The starting design is a 93-residue minibinder that rests its second helix and third strand against a Bacillales protein of the histidine phosphatase superfamily (Branch 1). All structures and binding outcomes here are computer predictions rather than measurements.

Target sequence: MNKTLLNALRNGGFIFYARHGEATVGSDLANLNFQNCLTQRNLSETGRRQAIYYGEILRYLRIPFEIPVSSSPYCRTIETAQLAFGSGNVQINPFWVEINRLSENLPSNDRQIILSNLQSILEYIPDKGNNKMIVDHIFPAKVGLGPIPYMGTVIIKPKGRGNGYDIVGQLSLEDWSTLDS

Starting binder sequence: MSEAEEQHRRLEALLRAIARNGGPFGVDVRLFEDPEAGLFTLEWRRRGSSEVERLLFPNPRAMDPEDFRQLLLNARQYLRARGLTELAAFYDQ

The two are predicted to dock like this:
Amino acid sequence: MNKTLLNALRNGGFIFYARHGEATVGSDLANLNFQNCLTQRNLSETGRRQAIYYGEILRYLRIPFEIPVSSSPYCRTIETAQLAFGSGNVQINPFWVEINRLSENLPSNDRQIILSNLQSILEYIPDKGNNKMIVDHIFPAKVGLGPIPYMGTVIIKPKGRGNGYDIVGQLSLEDWSTLDS
Amino acid sequence: MSEAEEQHRRLEALLRAIARNGGPFGVDVRLFEDPEAGLFTLEWRRRGSSEVERLLFPNPRAMDPEDFRQLLLNARQYLRARGLTELAAFYDQ
């Protein structure tokens, strides 16, 4: 299992959906400004170390990624991506803000639009020989990809536009070191 | 004094204390104010580093008291996360 999975990930063709590292207790301010990190929850000291290690262990395992990696516009996801993959290697995709809205009391039509757009993204096959990295947020239970621990990763195998995708598994930060054993 | 004015004065006093006290901890700290917008920017650089970091504060007069309290907690945690524990301690006053 572990060597087979690692070999598959080394060949590319997967999407890594990663939750940002540990963030401080509290909440985003009501008048959140993406250009101002003080209006948002930020990575804790532990969260910053988690992000650094995440990038280190993925490089140690020689898992290839398209550059730039994708991030939501929240400071905690941007910083996670920058610490893991380098500050010049991150592209912000505003769609990922919509994932946080899934925790709100949305009309069911709005929720379905968000989930439909998510499906389309997860169906897209990465460039040959590479994986796609998305650094983003947790889902509510039984919504989308479900709960993800801090710095946890859902591994997804896209099947192409209109053909769906498979969830291969979910790895905690600690699980990565066991893949090369 | 209004709550808005108290919040501004508290933030200003705090940031000026931080800017004044960076030297002993090996950090060059500057405070910039845009009085028209009501915004403060804290800049710092560790001695020997070419990297300057910046932290822009939202207008404290435009915040309700709960948001202002959360702002101070966010700023404290932001500095602590970067190993600036001594500067973060000024938020405990």

Binder residues L55, F57, P58, L71, N74 and A75 gather around target L38. Binder N74 also hydrogen-bonds to the target backbone, while the backbone of binder L56 bonds to target N36. Along the binder's second helix, Q70 meets target L29, Q77 meets target T24 and Y78 meets target N42. Farther on, binder A81 and R82 reach target R48, and R82 forms a salt bridge with target E79.

Each variant is built on and compared with the reference, meaning the best design so far.

## Variant 1: Q77D

If Q77D were adopted, would it be worth keeping for binding purposes?

Yes, predicted binding improves, and this variant becomes the reference. On the second helix, aspartate lies against target T24 just as glutamine does, while the backbone hydrogen bond from binder A81 to target R48 is lost. A shorter polar side chain may fit more comfortably beside the threonine, though the contacts alone do not explain the gain.

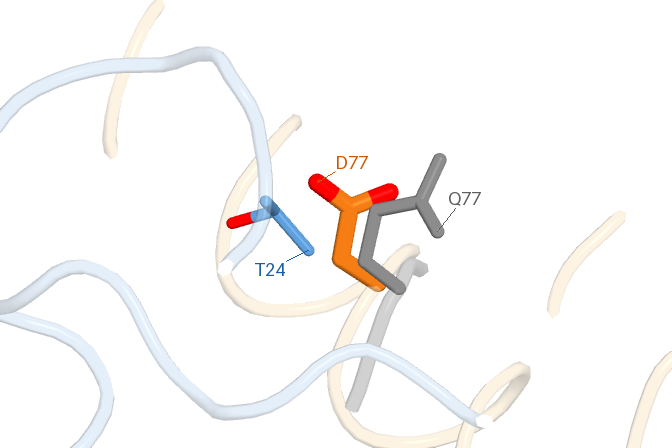
Q77D beside target T24, with the old side chain in gray, the new one in orange and the target in blue. These views use one predicted model apiece and draw its polar contacts as dashes; only those that persist from model to model count as bonds in the text.

## Variant 2: A75V

How does A75V affect the binder's recognition of the target?

Predicted recognition suffers greatly, so alanine stays. In the reference, binder A75 touches target L38 from the second helix, whereas the variant cannot be placed reliably on the target. Valine's two extra methyl groups probably crowd this spot, and its branching near the backbone also suits a helix less well.

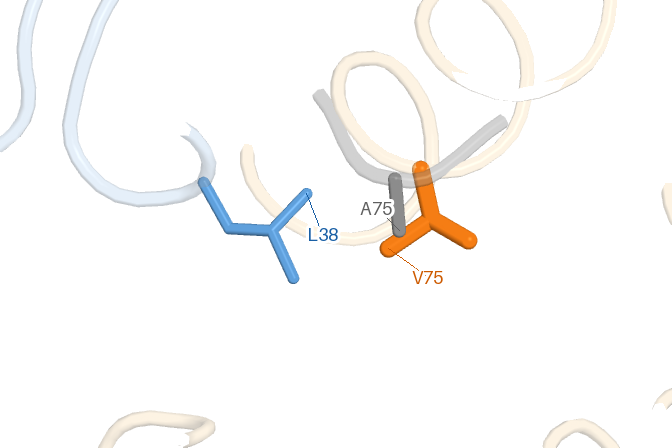
A75V shown with target L38.

## Variant 3: L14I+P24S

Would L14I+P24S disrupt binding to the target?

No, the pair enhances predicted binding and is carried forward. Both positions belong to the binder's first helix, and neither keeps a regular contact with the target before or after. Elsewhere, binder A75 eases away from target L38. The benefit may come through the binder's own fold, but it cannot be assigned to either substitution alone.

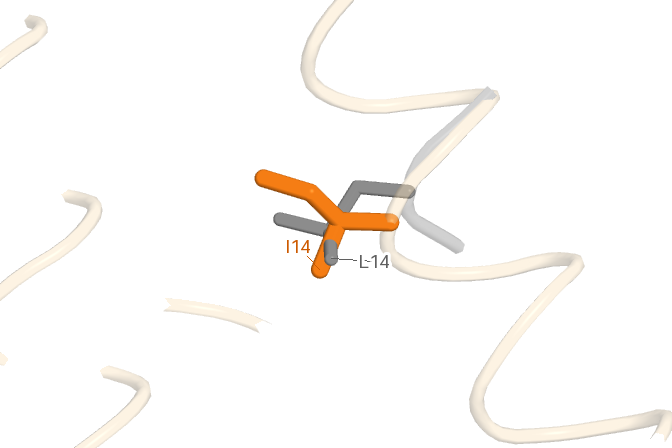
The L14I substitution, with no target residue near enough to show.

## Variant 4: R82Q

Does R82Q leave the design binding better or worse than the reference?

Far worse, by prediction, and arginine is retained. Binder R82, on the second helix, lies against the similarly charged target R48 but also pairs with target E79. With glutamine, no dependable binding arrangement emerges. Removing the positive charge would relieve any repulsion, so the salt bridge and arginine's long reach seem to matter more.

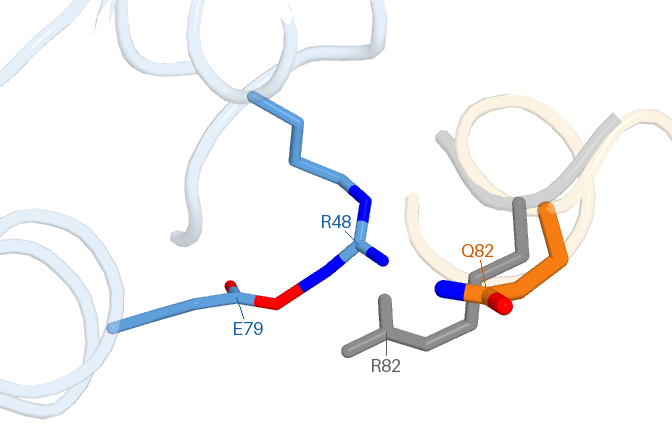
R82Q overlaid on the reference pose, with target R48 and E79.

## Variant 5: N74T

Would the N74T variant be a stronger or a weaker candidate for binding the target?

Much weaker, the prediction suggests, and it is set aside. From the second helix, binder N74 hydrogen-bonds to the backbone of target L38 and Q40. With threonine, the binder's placement becomes uncertain. Threonine is polar too, but its short hydroxyl-bearing side chain probably cannot replace an amide that both donates and accepts hydrogen bonds farther from the helix.

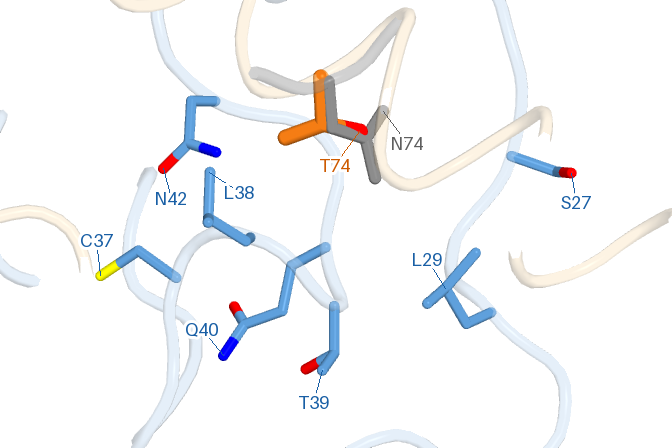
N74T overlaid on the reference pose, among target residues including L38, T39 and Q40.

## Variant 6: L39T

Relative to the reference, is the L39T variant a tighter or a looser binder?

Tighter, as modelled, so it becomes the reference. Binder position 39, on the second strand, has no lasting contact with the target as either leucine or threonine. Elsewhere, binder L71 gains a hydrophobic contact with target L29. Threonine is well suited to strands and may subtly adjust how the fold presents its binding helix.

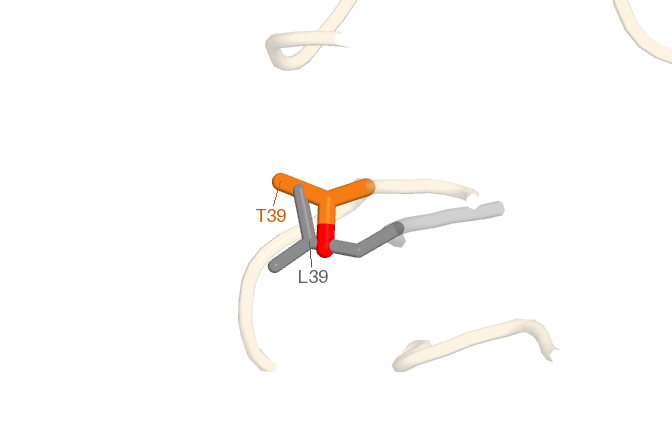
L39T, with no target residue close enough to draw.

## Variant 7: Y78T

Would Y78T be worth keeping for the sake of binding?

No, predicted binding declines sharply, and tyrosine stays. Binder Y78 extends from the second helix to rest against target N42, whereas threonine only grazes target L38 and N42. The broad aromatic ring apparently covers a stretch of surface that a small side chain can hardly reach.

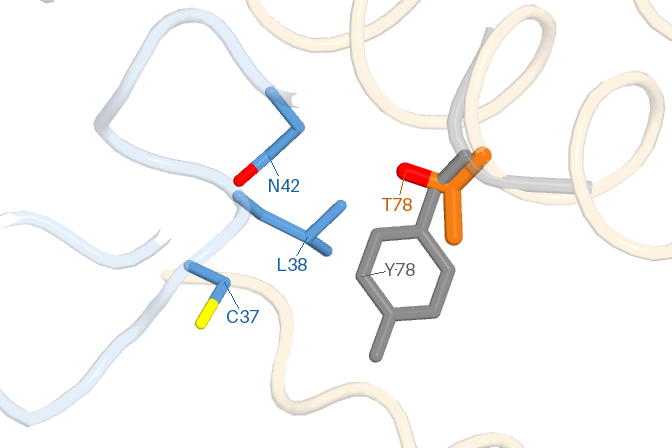
Y78T shown with target C37, L38 and N42.

## Variant 8: A75D

What does A75D do to recognition of the target?

Recognition is predicted to suffer badly, and the reference stands. Binder A75 now only brushes target L38, yet aspartate here leaves no convincing model of the complex. Together with the valine result, this suggests there is little room at this helix position. Burying a charge beside a leucine would probably add to the cost.

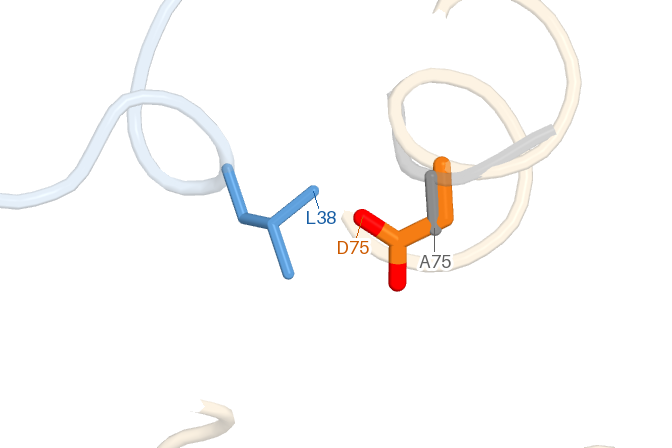
A75D overlaid on the reference pose, next to target L38.

## Variant 9: V29A+L31V

Would V29A+L31V disrupt binding?

No, predicted binding looks undisturbed, though the pair is not carried forward. Both substitutions trim hydrophobic side chains on the binder's first strand, where neither the old nor the new residues consistently touch the target. A contact that the reference makes between binder D67 and target L29 disappears, with no evident net cost.

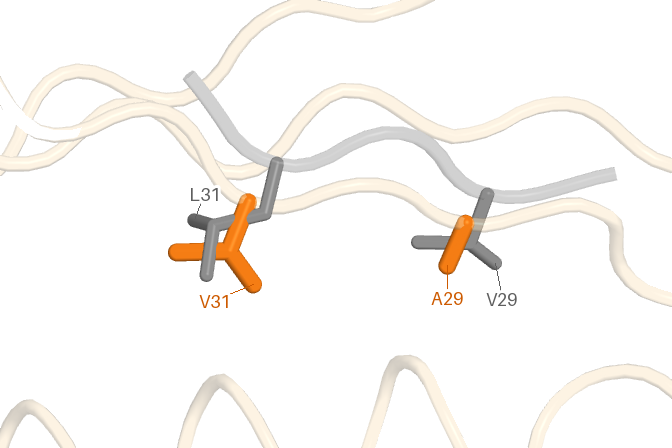
V29A+L31V, with no target residue near enough to appear.

## Variant 10: N74L

Does the design bind better or worse than the reference with N74L?

It is predicted to bind far worse, so asparagine remains. Leucine's side chain cannot make the hydrogen bonds that binder N74 forms with the backbone of target L38 and Q40, and the variant finds no well-defined position. Since leucine offers similar size and threonine offers polarity, the likely requirement is the particular geometry of the amide.

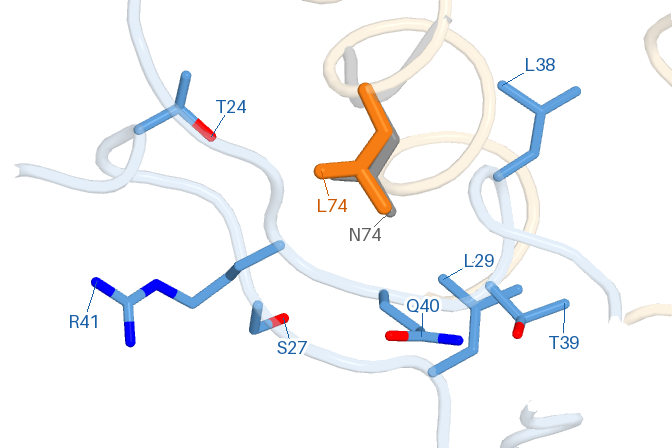
N74L overlaid on the reference pose, among target residues including L29, L38 and Q40.

## Variant 11: L71P

Would L71P make a stronger or a weaker candidate?

A much weaker one, by computation, and it is dropped. In the reference, binder L71 nestles against target L29 and L38, but the proline variant has no trustworthy docked arrangement. Proline offers less hydrophobic reach and lacks the backbone NH needed for helical hydrogen bonding, so it may also distort the second helix.

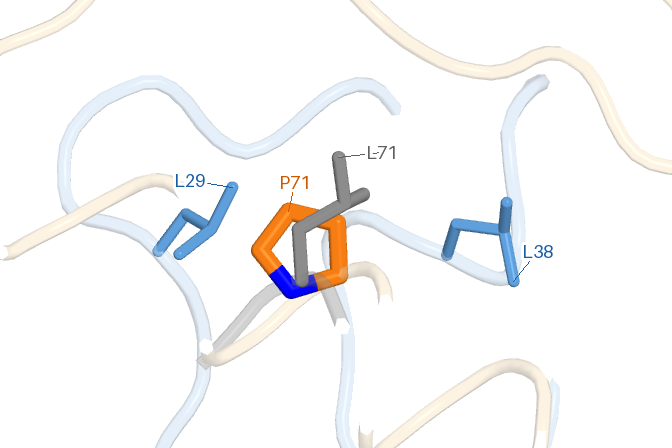
L71P shown with target L29 and L38.

## Variant 12: Q70M+Y78R

Is Q70M+Y78R a tighter or a looser binder than the reference?

It is expected to be far looser, and neither substitution is kept. On the reference's second helix, Q70 touches target S27 and L29, and Y78 touches target N42. With both replaced, the binder's position is unresolved. Losing the ring is a plausible cause given Y78T, but the effects of methionine and arginine cannot be separated here.

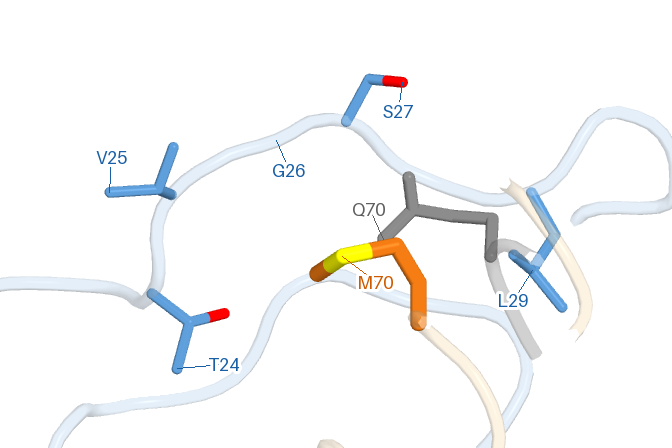
The Q70M substitution, with target T24, V25, G26, S27 and L29.

## Variant 13: W44Y

If W44Y were introduced, would it be worth keeping?

Yes, computed binding improves, making this the new reference. Neither tryptophan nor tyrosine at this second-strand position engages the target persistently, but binder Y78 gains a contact with target L38. The smaller aromatic residue may let the binder settle in a way that brings Y78 closer, an indirect effect that the contacts can only suggest.

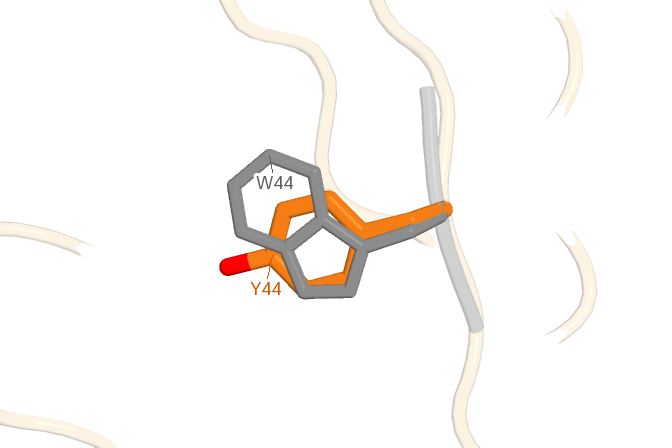
W44Y, with no target residue close enough to show.

## Variant 14: P35R

What effect does P35R have on how well the binder recognises the target?

Predicted recognition looks essentially the same, and the reference keeps proline. Binder position 35 sits in a loop and makes no sustained target contact with either residue. That probably explains why exchanging a rigid residue for a flexible, charged one matters so little.

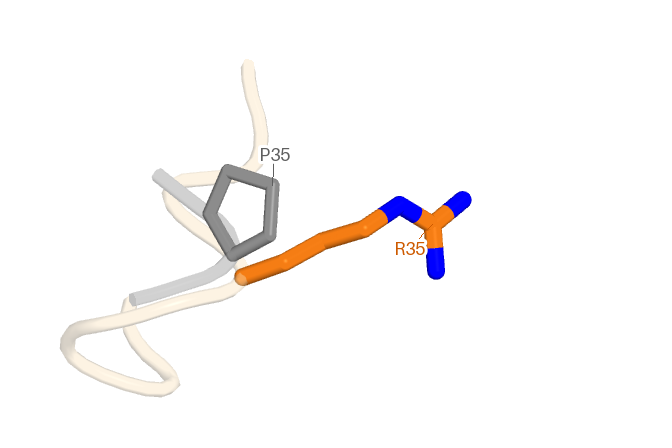
P35R, with no target residue near enough to draw.

## Variant 15: L55V

Would L55V disrupt binding to the target?

Yes, predicted binding is severely disrupted, so leucine stays. On the third strand, valine still touches target L38, as leucine does. However, binder D67 loses the hydrogen bond it makes to the backbone of target A30 in the reference, and binder Y78 loses target N42, while binder A75 gains contact with target L38. The shorter side chain may shift the whole binder, preserving the local contact at the expense of others.

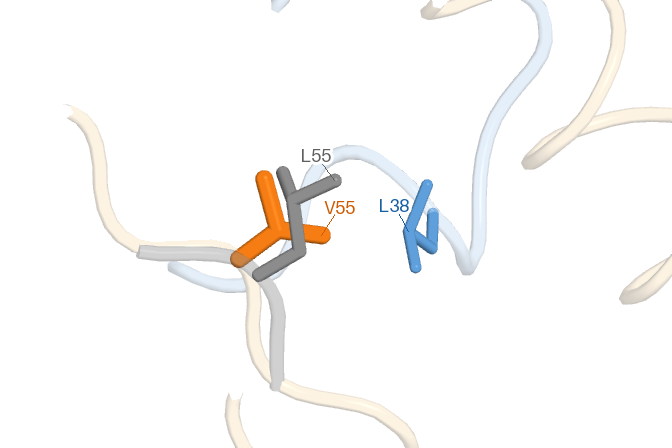
L55V shown with target L38.

## Variant 16: D77N

Does D77N leave binding better or worse than in the reference?

Neither, as predicted binding looks about equal, and aspartate is retained. Both residues lie against target T24 from the second helix. Asparagine has nearly the same shape without the charge, which suggests that the earlier advantage over glutamine comes from shorter length.

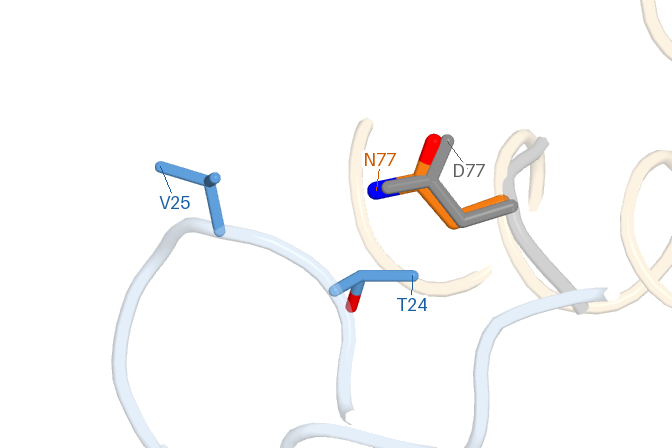
D77N shown with target T24 and V25.

## The best design and what the target favors

The best design in the series carries L14I+P24S+L39T+W44Y+Q77D. It ranks far above the start in predicted binding, and its interface is modelled with confidence.

Final binder sequence: MSEAEEQHRRLEAILRAIARNGGSFGVDVRLFEDPEAGTFTLEYRRRGSSEVERLLFPNPRAMDPEDFRQLLLNARDYLRARGLTELAAFYDQ

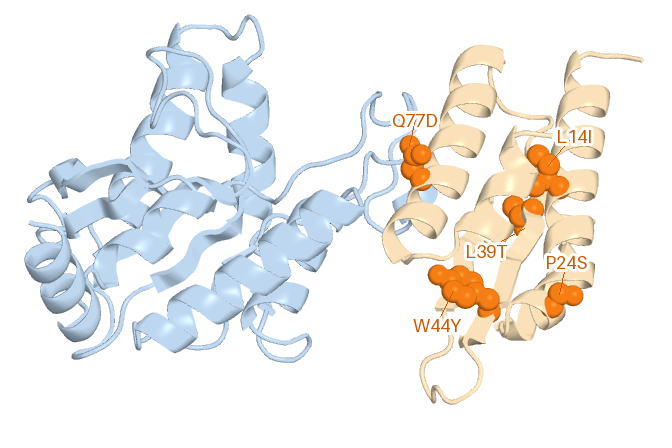
The whole final complex, with the target in pale blue, the binder in pale orange and the side chains that differ from the start as orange spheres.

The predictions favor a hydrophobic cradle for target L38, built from binder L55, F57, L71 and Y78, with leucine's full length at 55 and a large aromatic side chain at 78 that also reaches target N42. They favor an asparagine at binder position 74 to bond with the backbone of target L38 and Q40, and an arginine at 82 to pair with target E79. Hydrogen bonds from binder L56 to target N36 and from binder D67 to target A30 add to the modelled interface, although no variant substitutes these residues.

Around these anchors, the preference is for a small alanine at binder position 75 and a short polar residue, charged or neutral, at 77. Substitutions outside the interface can also help, as L39T, W44Y and the L14I+P24S pair do, presumably through the fold. The binder changes to avoid, by these predictions, are adding bulk or charge at 75, shortening 55 or 78, replacing the amide at 74, removing the positive charge at 82 and putting proline into the binding helix at 71.